# Fitting a minibinder to a SnoaL-like domain

This site on a bacterial SnoaL-like domain-containing protein posed a mixed chemical problem. It presented aromatic and aliphatic side chains, a strand with backbone groups available for hydrogen bonding, and several acidic residues that would be costly to strip of water. A 70-residue minibinder met this surface mainly with its first and third helices and a short strand.

Target sequence: MATNDFHAASRCLTEDFRLQWPQSDEMIEGRENFAAVNTAYPANGLWTFDLRRIVGEGDQIVTEVGVSDGVERATALTFHTVRGDLIALQREFWPDPFEAPIWRAKWVRRPGP

Starting binder sequence: QNFDDNAFFQILLAIGKAVENGELEDVPFKYRPRKEEVEGLSDEEAYRRSDLGRFLRIVRRKYEIVLGLN

Co-folded model of the target and the binder:
């Protein structure tokens, strides 16, 4: 039996948890606000996720996750900070794809998605 | 580019699902623990007590809670 109780799940975060999105100049402060945003998440998307790599040192863990709904593709790069048995901070980027410039084409390969 | 904030909130669950399902073996992985957390421990104990080990248990637990397991 599945539940989507994001308020209960927010206890995996510190009380002073923050999530930073530098690209949009947004920050979620507090695990209650984080749970509220998660709960408001529209149910319309069918997203698939591909954990591509994990790197880290000490309490800093970075994850690269591919995201797709079959039409659009995105990449999330997230810096996680651990404190004790909880996550205290996330700093997250969603890099935009851009068209490969022609001027360097002879020195690169196009590996595809 | 359209950034979908709603897809973002699934990132921790996606990682937690991968941990729960034993899928991390195929994920490129590099981690350097803090020295004081691992001194004198076996590799298995050092990993388990590291902040990475904690992170992976946290995201697994979050996935279990949202899915209603336990």
């Amino acid at each position: 039996m599945a539940t989507n109780d994001f308020h209960a799940a927010s206890r995996c975060l510190t009380e002073d948890f923050r999530l930073q999105w530098p690209q949009s100049d947004e920050m979620i402060e507090g695990r209650e606000n984080f749970a509220a945003v998660n709960t408001a998440y529209p149910a319309n998307g069918l997203w698939t996720f591909d954990l591509r790599r994990i790197v880290g040192e000490g309490d800093q863990i970075v994850t690269e996750v591919g995201v797709s709904d079959g039409v659009e593709r995105a990449t999330a790069l997230t810096f996680h900070t651990v404190r004790g048995d909880l996550i205290a901070l996330q700093r997250e980027f969603w890099p935009d794809p851009f068209e490969a410039p022609i001027w360097r084409a002879k020195w690169v390969r196009r590996p595809g998605p | 580019q359209n950034f979908d904030d709603n897809a973002f909130f699934q990132i921790l669950l996606a990682i937690g699902k991968a941990v729960e399902n034993g899928e991390l073996e195929d994920v490129p992985f590099k981690y350097r623990p803090r020295k004081e957390e691992v001194e004198g421990l076996s590799d298995e104990e050092a990993y388990r007590r590291s902040d990475l080990g904690r992170f992976l248990r946290i995201v697994r637990r979050k996935y279990e809670i949202v899915l209603g397991l336990n």

Every structure and binding outcome here came from prediction, not measurement. Each trial made one or two substitutions in the template, meaning the best design up to that point.

## Trial 1: F55I

In the model, F55I appeared to leave the binder far worse at binding the target. Phe55, on the binder's third helix, had rested against the target's Ile61, Thr63, His80, Val82 and Ile87. With isoleucine there, the binder could not be placed reliably. Isoleucine is also hydrophobic, so the reach and flat shape of the ring probably mattered.

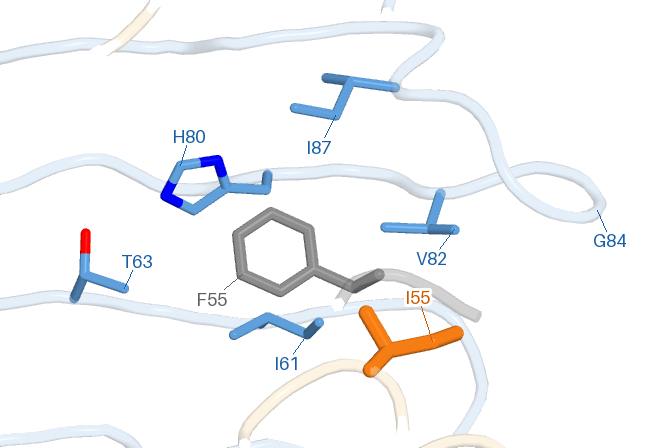
F55I near target Ile61, His80, Val82 and Ile87, with the old side chain gray, the new one orange and target residues blue. These views use one predicted model apiece and draw its polar contacts as dashes; the discussion ignores those that don't recur across predictions.

## Trial 2: D4F and D5M

Under D4F and D5M, predicted binding was better. Neither aspartate, near the start of the binder's first helix, had made a lasting contact. The new Phe4 lay among target residues including Trp47, Val67, Ala74 and Trp94, while binder Met5 reached target Trp21 and Trp94. Exchanging charges for nonpolar groups plausibly suited this aromatic surface, although neither substitution could be credited alone. Both entered the template.

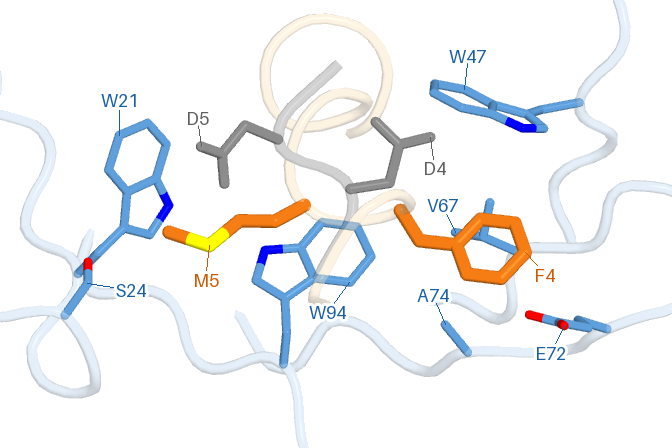
D4F and D5M with target Trp21, Trp47, Val67, Ala74 and Trp94.

## Trial 3: R32S and V66A

For the variant with R32S and V66A, predicted affinity fell sharply relative to the template. Arg32, on the binder's strand, had formed backbone hydrogen bonds with target Gly56 and Gly58 and a salt bridge with Glu57. Binder Val66, on the third helix, had touched target Met1. No dependable complex emerged. Serine keeps the backbone groups but cannot form the salt bridge, which may explain the loss, though shortening Val66 could also have contributed.

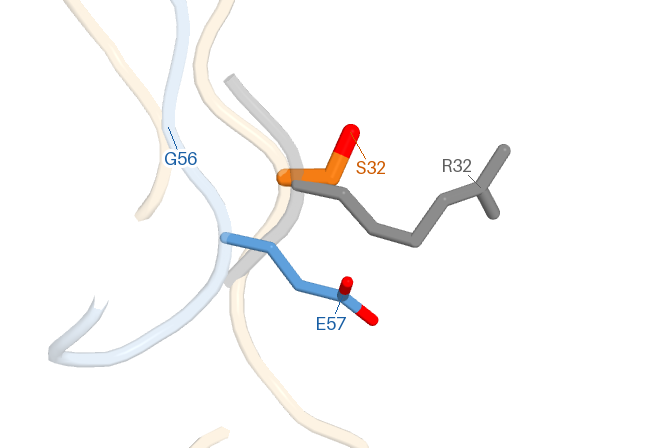
R32S beside target Gly56 and Glu57.

## Trial 4: F3Y and F55D

F3Y with F55D appeared to leave the modelled binder much worse at binding. In the template, first-helix Phe3 had touched target Trp47, and binder Phe55 had covered the patch around target Ile61 and Val82. The variant found no convincing position. Putting a carboxylate against that largely nonpolar patch seemed a likelier cause than adding a hydroxyl to Phe3.

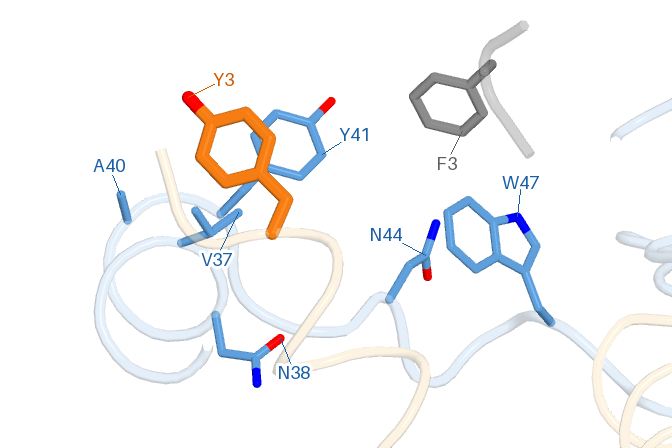
F3Y near target Tyr41, Asn44 and Trp47, with the variant laid onto the template's pose.

## Trial 5: F4M and F8L

With F4M and F8L, computed binding was far worse. Both removed rings from the binder's first helix. Met4 held none of the contacts that Phe4 had made around target Trp47 and Trp94. Binder Leu8 still reached target Leu19 and Phe34 but lost Trp21, Ile28 and Val37. Broad aromatic faces apparently covered these surfaces better, though each position's share of the loss was unclear.

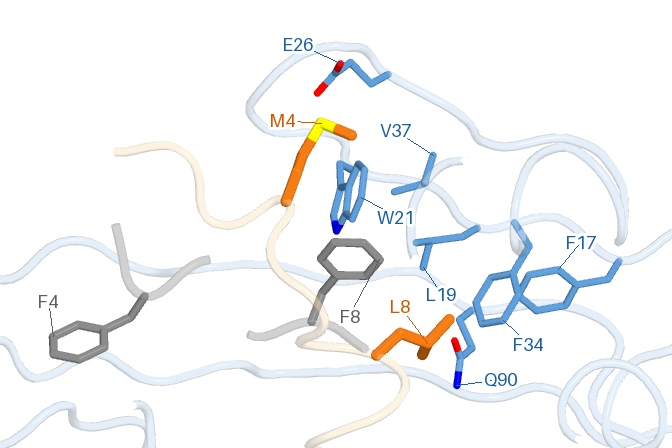
F4M and F8L with target Leu19, Trp21, Phe34 and Val37, the old binder laid onto the new pose.

## Trial 6: D51A

For the D51A variant, predicted affinity rose above the template's. Asp51, on the binder's third helix, had sat against target Gly58, Asp59 and Val82. Alanine touched only Asp59, which now also formed a salt bridge with binder Arg34. Meanwhile, binder Arg54 lost its salt bridge to target Asp85 and gained contact with Val82. A small, neutral side chain probably relieved repulsion between neighbouring acids. D51A was carried forward.

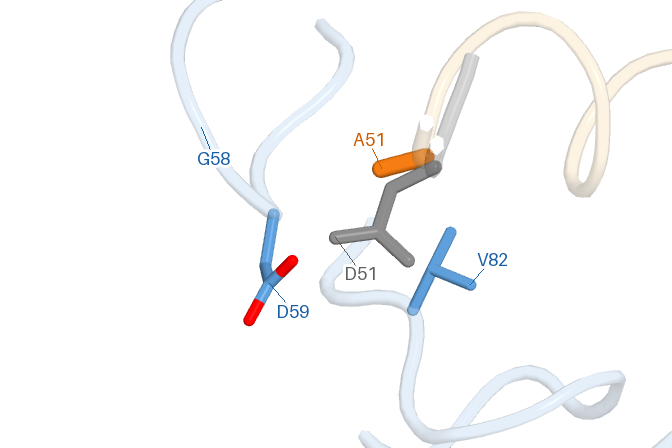
D51A beside target Gly58, Asp59 and Val82.

## Trial 7: L52P and F55A

In the model, L52P and F55A left the binder far poorer at binding. Both third-helix residues had leaned on target Ile61, with binder Phe55 extending across to target His80 and Ile87. The variant had no reliable bound arrangement. Alanine removes the ring, while proline lacks the amide hydrogen that helps hold a helix together, so either could have been responsible.

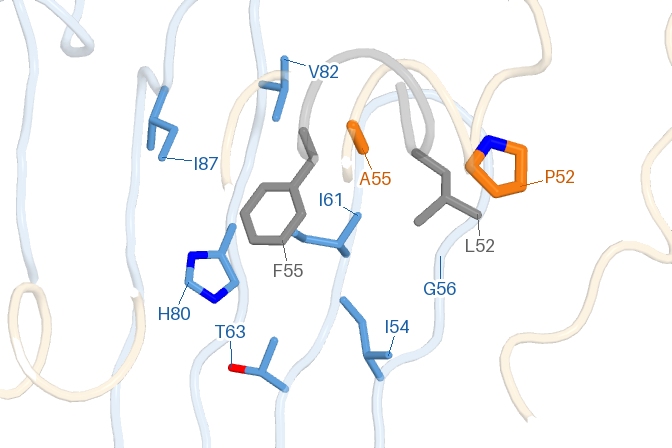
L52P and F55A near target Ile54, Ile61, His80 and Ile87.

## Trial 8: A51W

Under A51W, predicted binding was much worse. Binder Ala51 had fitted against target Asp59, but with tryptophan the binder's placement became uncertain. Both residues are uncharged, which pointed to size: there was probably too little room for an indole between the third helix and this target loop. The template kept alanine.

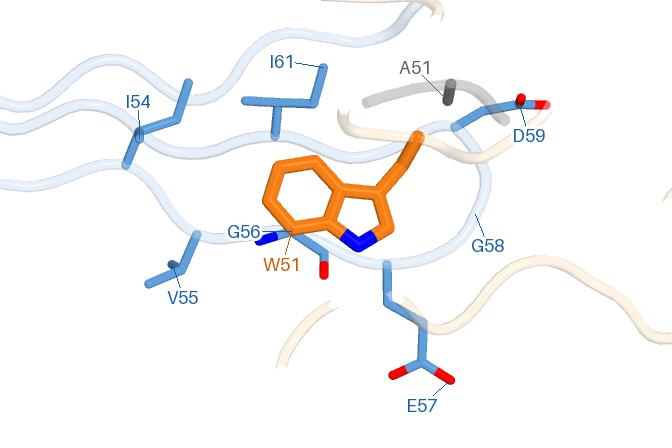
A51W with the target segment from Ile54 to Asp59, and Ile61.

## Trial 9: N6W and R34S

With N6W and R34S, expected affinity dropped far below the template's. On the binder's first helix, Trp6 kept the contact Asn6 had made with target Tyr41 and added Ala43 and Trp47, but binder Phe4 lost target Ser68, Asp69 and Arg73. In the loop after the binder's strand, Ser34 only grazed target Gly58, and the salt bridge to Asp59 vanished. Either loss may have outweighed the tryptophan's extra packing.

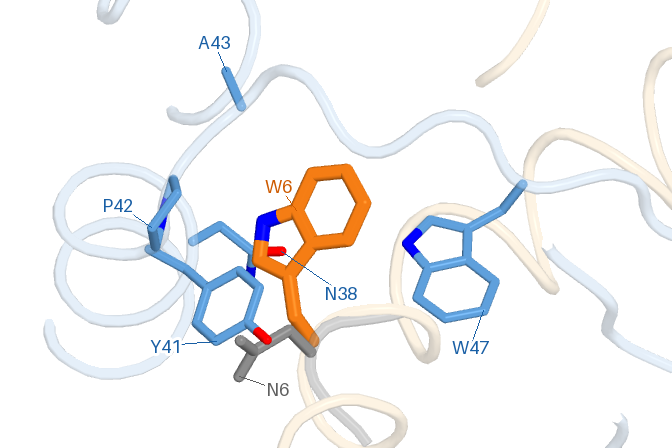
N6W near target Tyr41, Ala43 and Trp47.

## Trial 10: F29I

F29I appeared to make the modelled binder better at binding. At this position on the binder's strand, both side chains lay against target Ile54. Elsewhere, binder Arg54 gained contact with target Gly84, and binder Lys62 hydrogen-bonded to the backbone of target Ala9. The local contacts did not explain the gain, although β-branched residues favor strand conformations and isoleucine may have steadied this one. F29I joined the template.

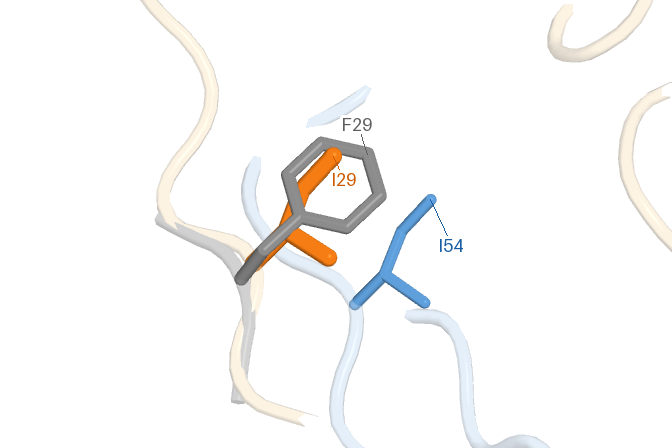
F29I against target Ile54.

## Trial 11: A7S and I15V

Under A7S and I15V, computed binding was worse. Ala7, on the binder's first helix, had nestled among target Trp47, Phe49 and Trp94, whereas serine made no persistent contact. Further along that helix, Val15 kept target Leu51 but lost the contacts isoleucine had made with Thr63 and Val65. Added polarity at one position and shorter reach at the other probably loosened the hydrophobic packing.

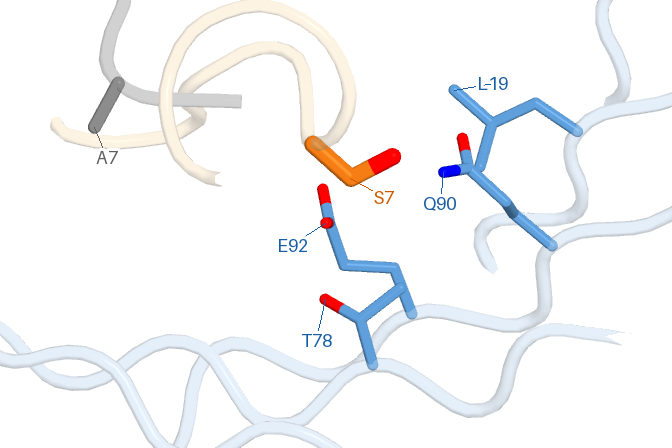
A7S with target Leu19, Thr78, Gln90 and Glu92, the old binder laid onto the new pose.

## Trial 12: F9L and F55G

For the variant carrying F9L and F55G, predicted affinity fell steeply. Phe9, on the binder's first helix, had touched target Phe34 and Asn38, while binder Phe55 had occupied its patch around target Ile61. No trustworthy complex resulted. Glycine offers no side chain and tends to destabilize helices, so F55G was the likelier cause, leaving the effect of F9L unknown.

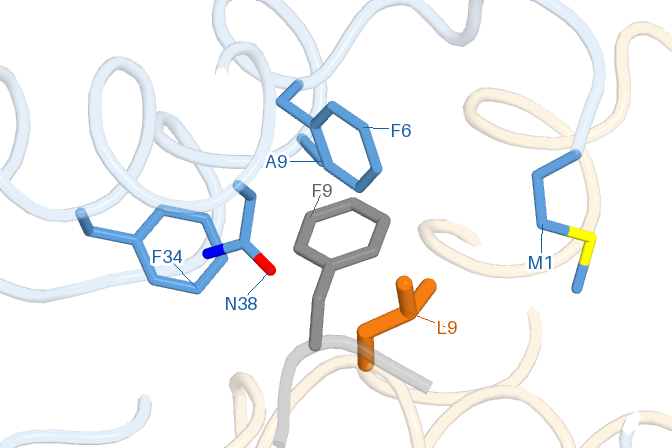
F9L near target Phe6, Ala9, Phe34 and Asn38.

## Trial 13: Y31F and K62L

In the model, Y31F and K62L appeared to improve binding. On the binder's strand, Phe31 gave up the tyrosine's hydrogen bond to the backbone of target Gly58 but still covered Gly56, Glu57, Gly58 and Ile61. On the third helix, Leu62 likewise lost a hydrogen bond to the backbone of target Ala9 while staying against Ala9 and Cys12. Those bonds may not have repaid the cost of taking polar groups out of water. The two effects were not separated, and both substitutions entered the template.

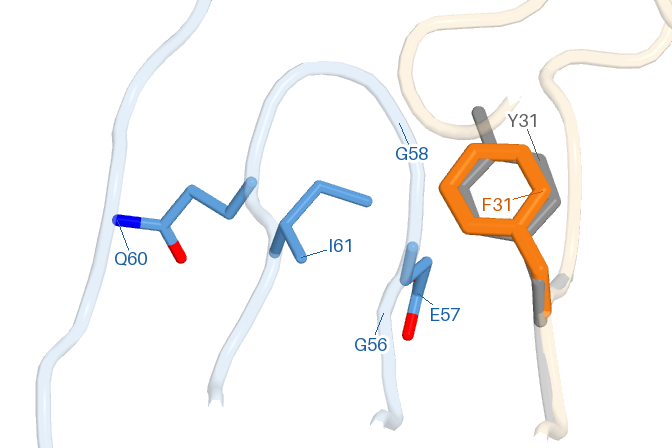
Y31F over target Gly56, Glu57, Gly58 and Ile61.

## Trial 14: F3Y and R57K

Under F3Y and R57K, predicted binding was essentially unaffected. Binder Phe3 had only brushed target Trp47 in this template, whereas tyrosine settled against it and hydrogen-bonded to target Asp69. On the binder's third helix, Lys57 lost the arginine's faint contact with target Asp85. The new contacts brought no net benefit, so the template stood. The result also supported F55D as the main problem in trial 4.

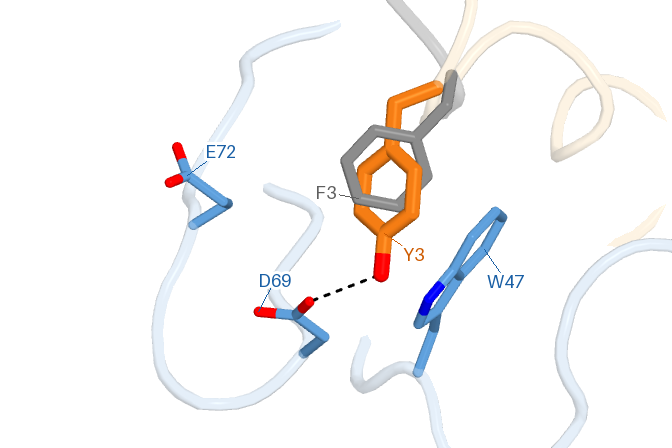
F3Y near target Trp47, Asp69 and Glu72.

## Trial 15: N2I

For the N2I variant, computed affinity stayed about level with the template's. Asn2, in the binder's opening loop, had made only glancing contact with target Ala74 and Trp94, and isoleucine found no stable partner. This position probably lay too far toward the edge for hydrophobicity to help, and N2I was not kept.

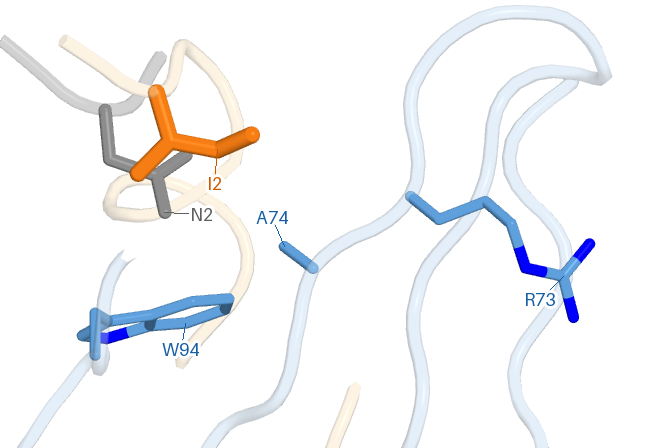
N2I near target Arg73, Ala74 and Trp94.

## Trial 16: F31L

F31L appeared to leave the modelled binder far worse at binding. Binder Phe31 had covered target Gly56 through Gly58 and Ile61, but leucine scarcely reached Gly56. Binder Arg32 also lost its backbone hydrogen bond to target Gly58, and binder Arg34 its salt bridge to target Asp59. Glycines leave backbone exposed for a flat ring to lie on, and that packing probably supported the neighbouring polar contacts. The template kept Phe31.

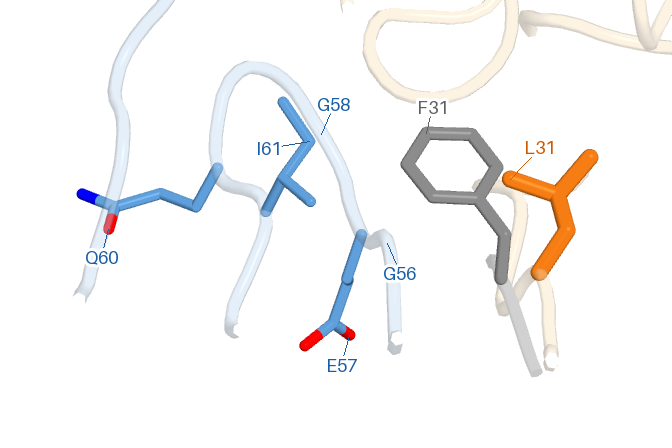
F31L over target Gly56, Glu57, Gly58 and Ile61.

## What the predictions favor

The best design carried D4F, D5M, F29I, Y31F, D51A and K62L. It was predicted to bind far better than the starting binder, with a confidently modelled interface.

Final binder sequence: QNFFMNAFFQILLAIGKAVENGELEDVPIKFRPRKEEVEGLSDEEAYRRSALGRFLRIVRRLYEIVLGLN

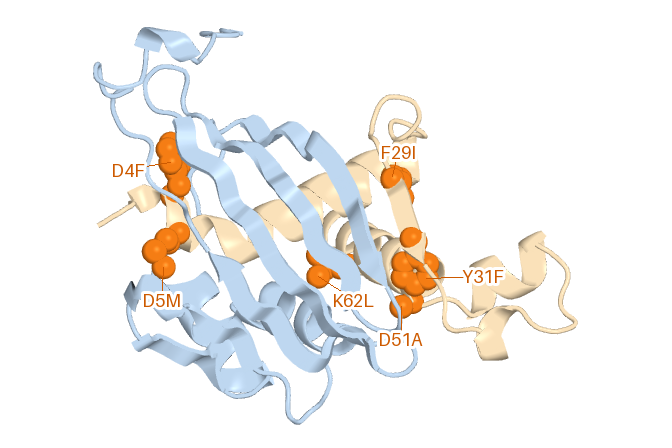
The final complex, with the target pale blue, the binder pale orange and side chains that differ from the start as orange spheres.

On the binder's first helix, the predictions favor a nonpolar face, with phenylalanines at positions 4 and 8 supported by Met5, Ala7 and Ile15, although these were only tested in pairs. On its strand, they favor isoleucine at 29 and phenylalanine at 31, alongside backbone pairing with target Ile54, Gly56 and Gly58. Binder Arg32 and Arg34 appear worth keeping near target Glu57 and Asp59. On the binder's third helix, the predictions favor phenylalanine at 55, a small neutral residue at 51 and possibly leucine at 62.

They argue against replacing the rings at binder positions 31 and 55, even with aliphatic hydrophobes, and against an acid or a bulky residue at 51. The substitutions tried at the peripheral positions 2, 3 and 57 offered no net gain. Above all, the predictions favor nonpolar side chains whose size and shape match the surface beneath them.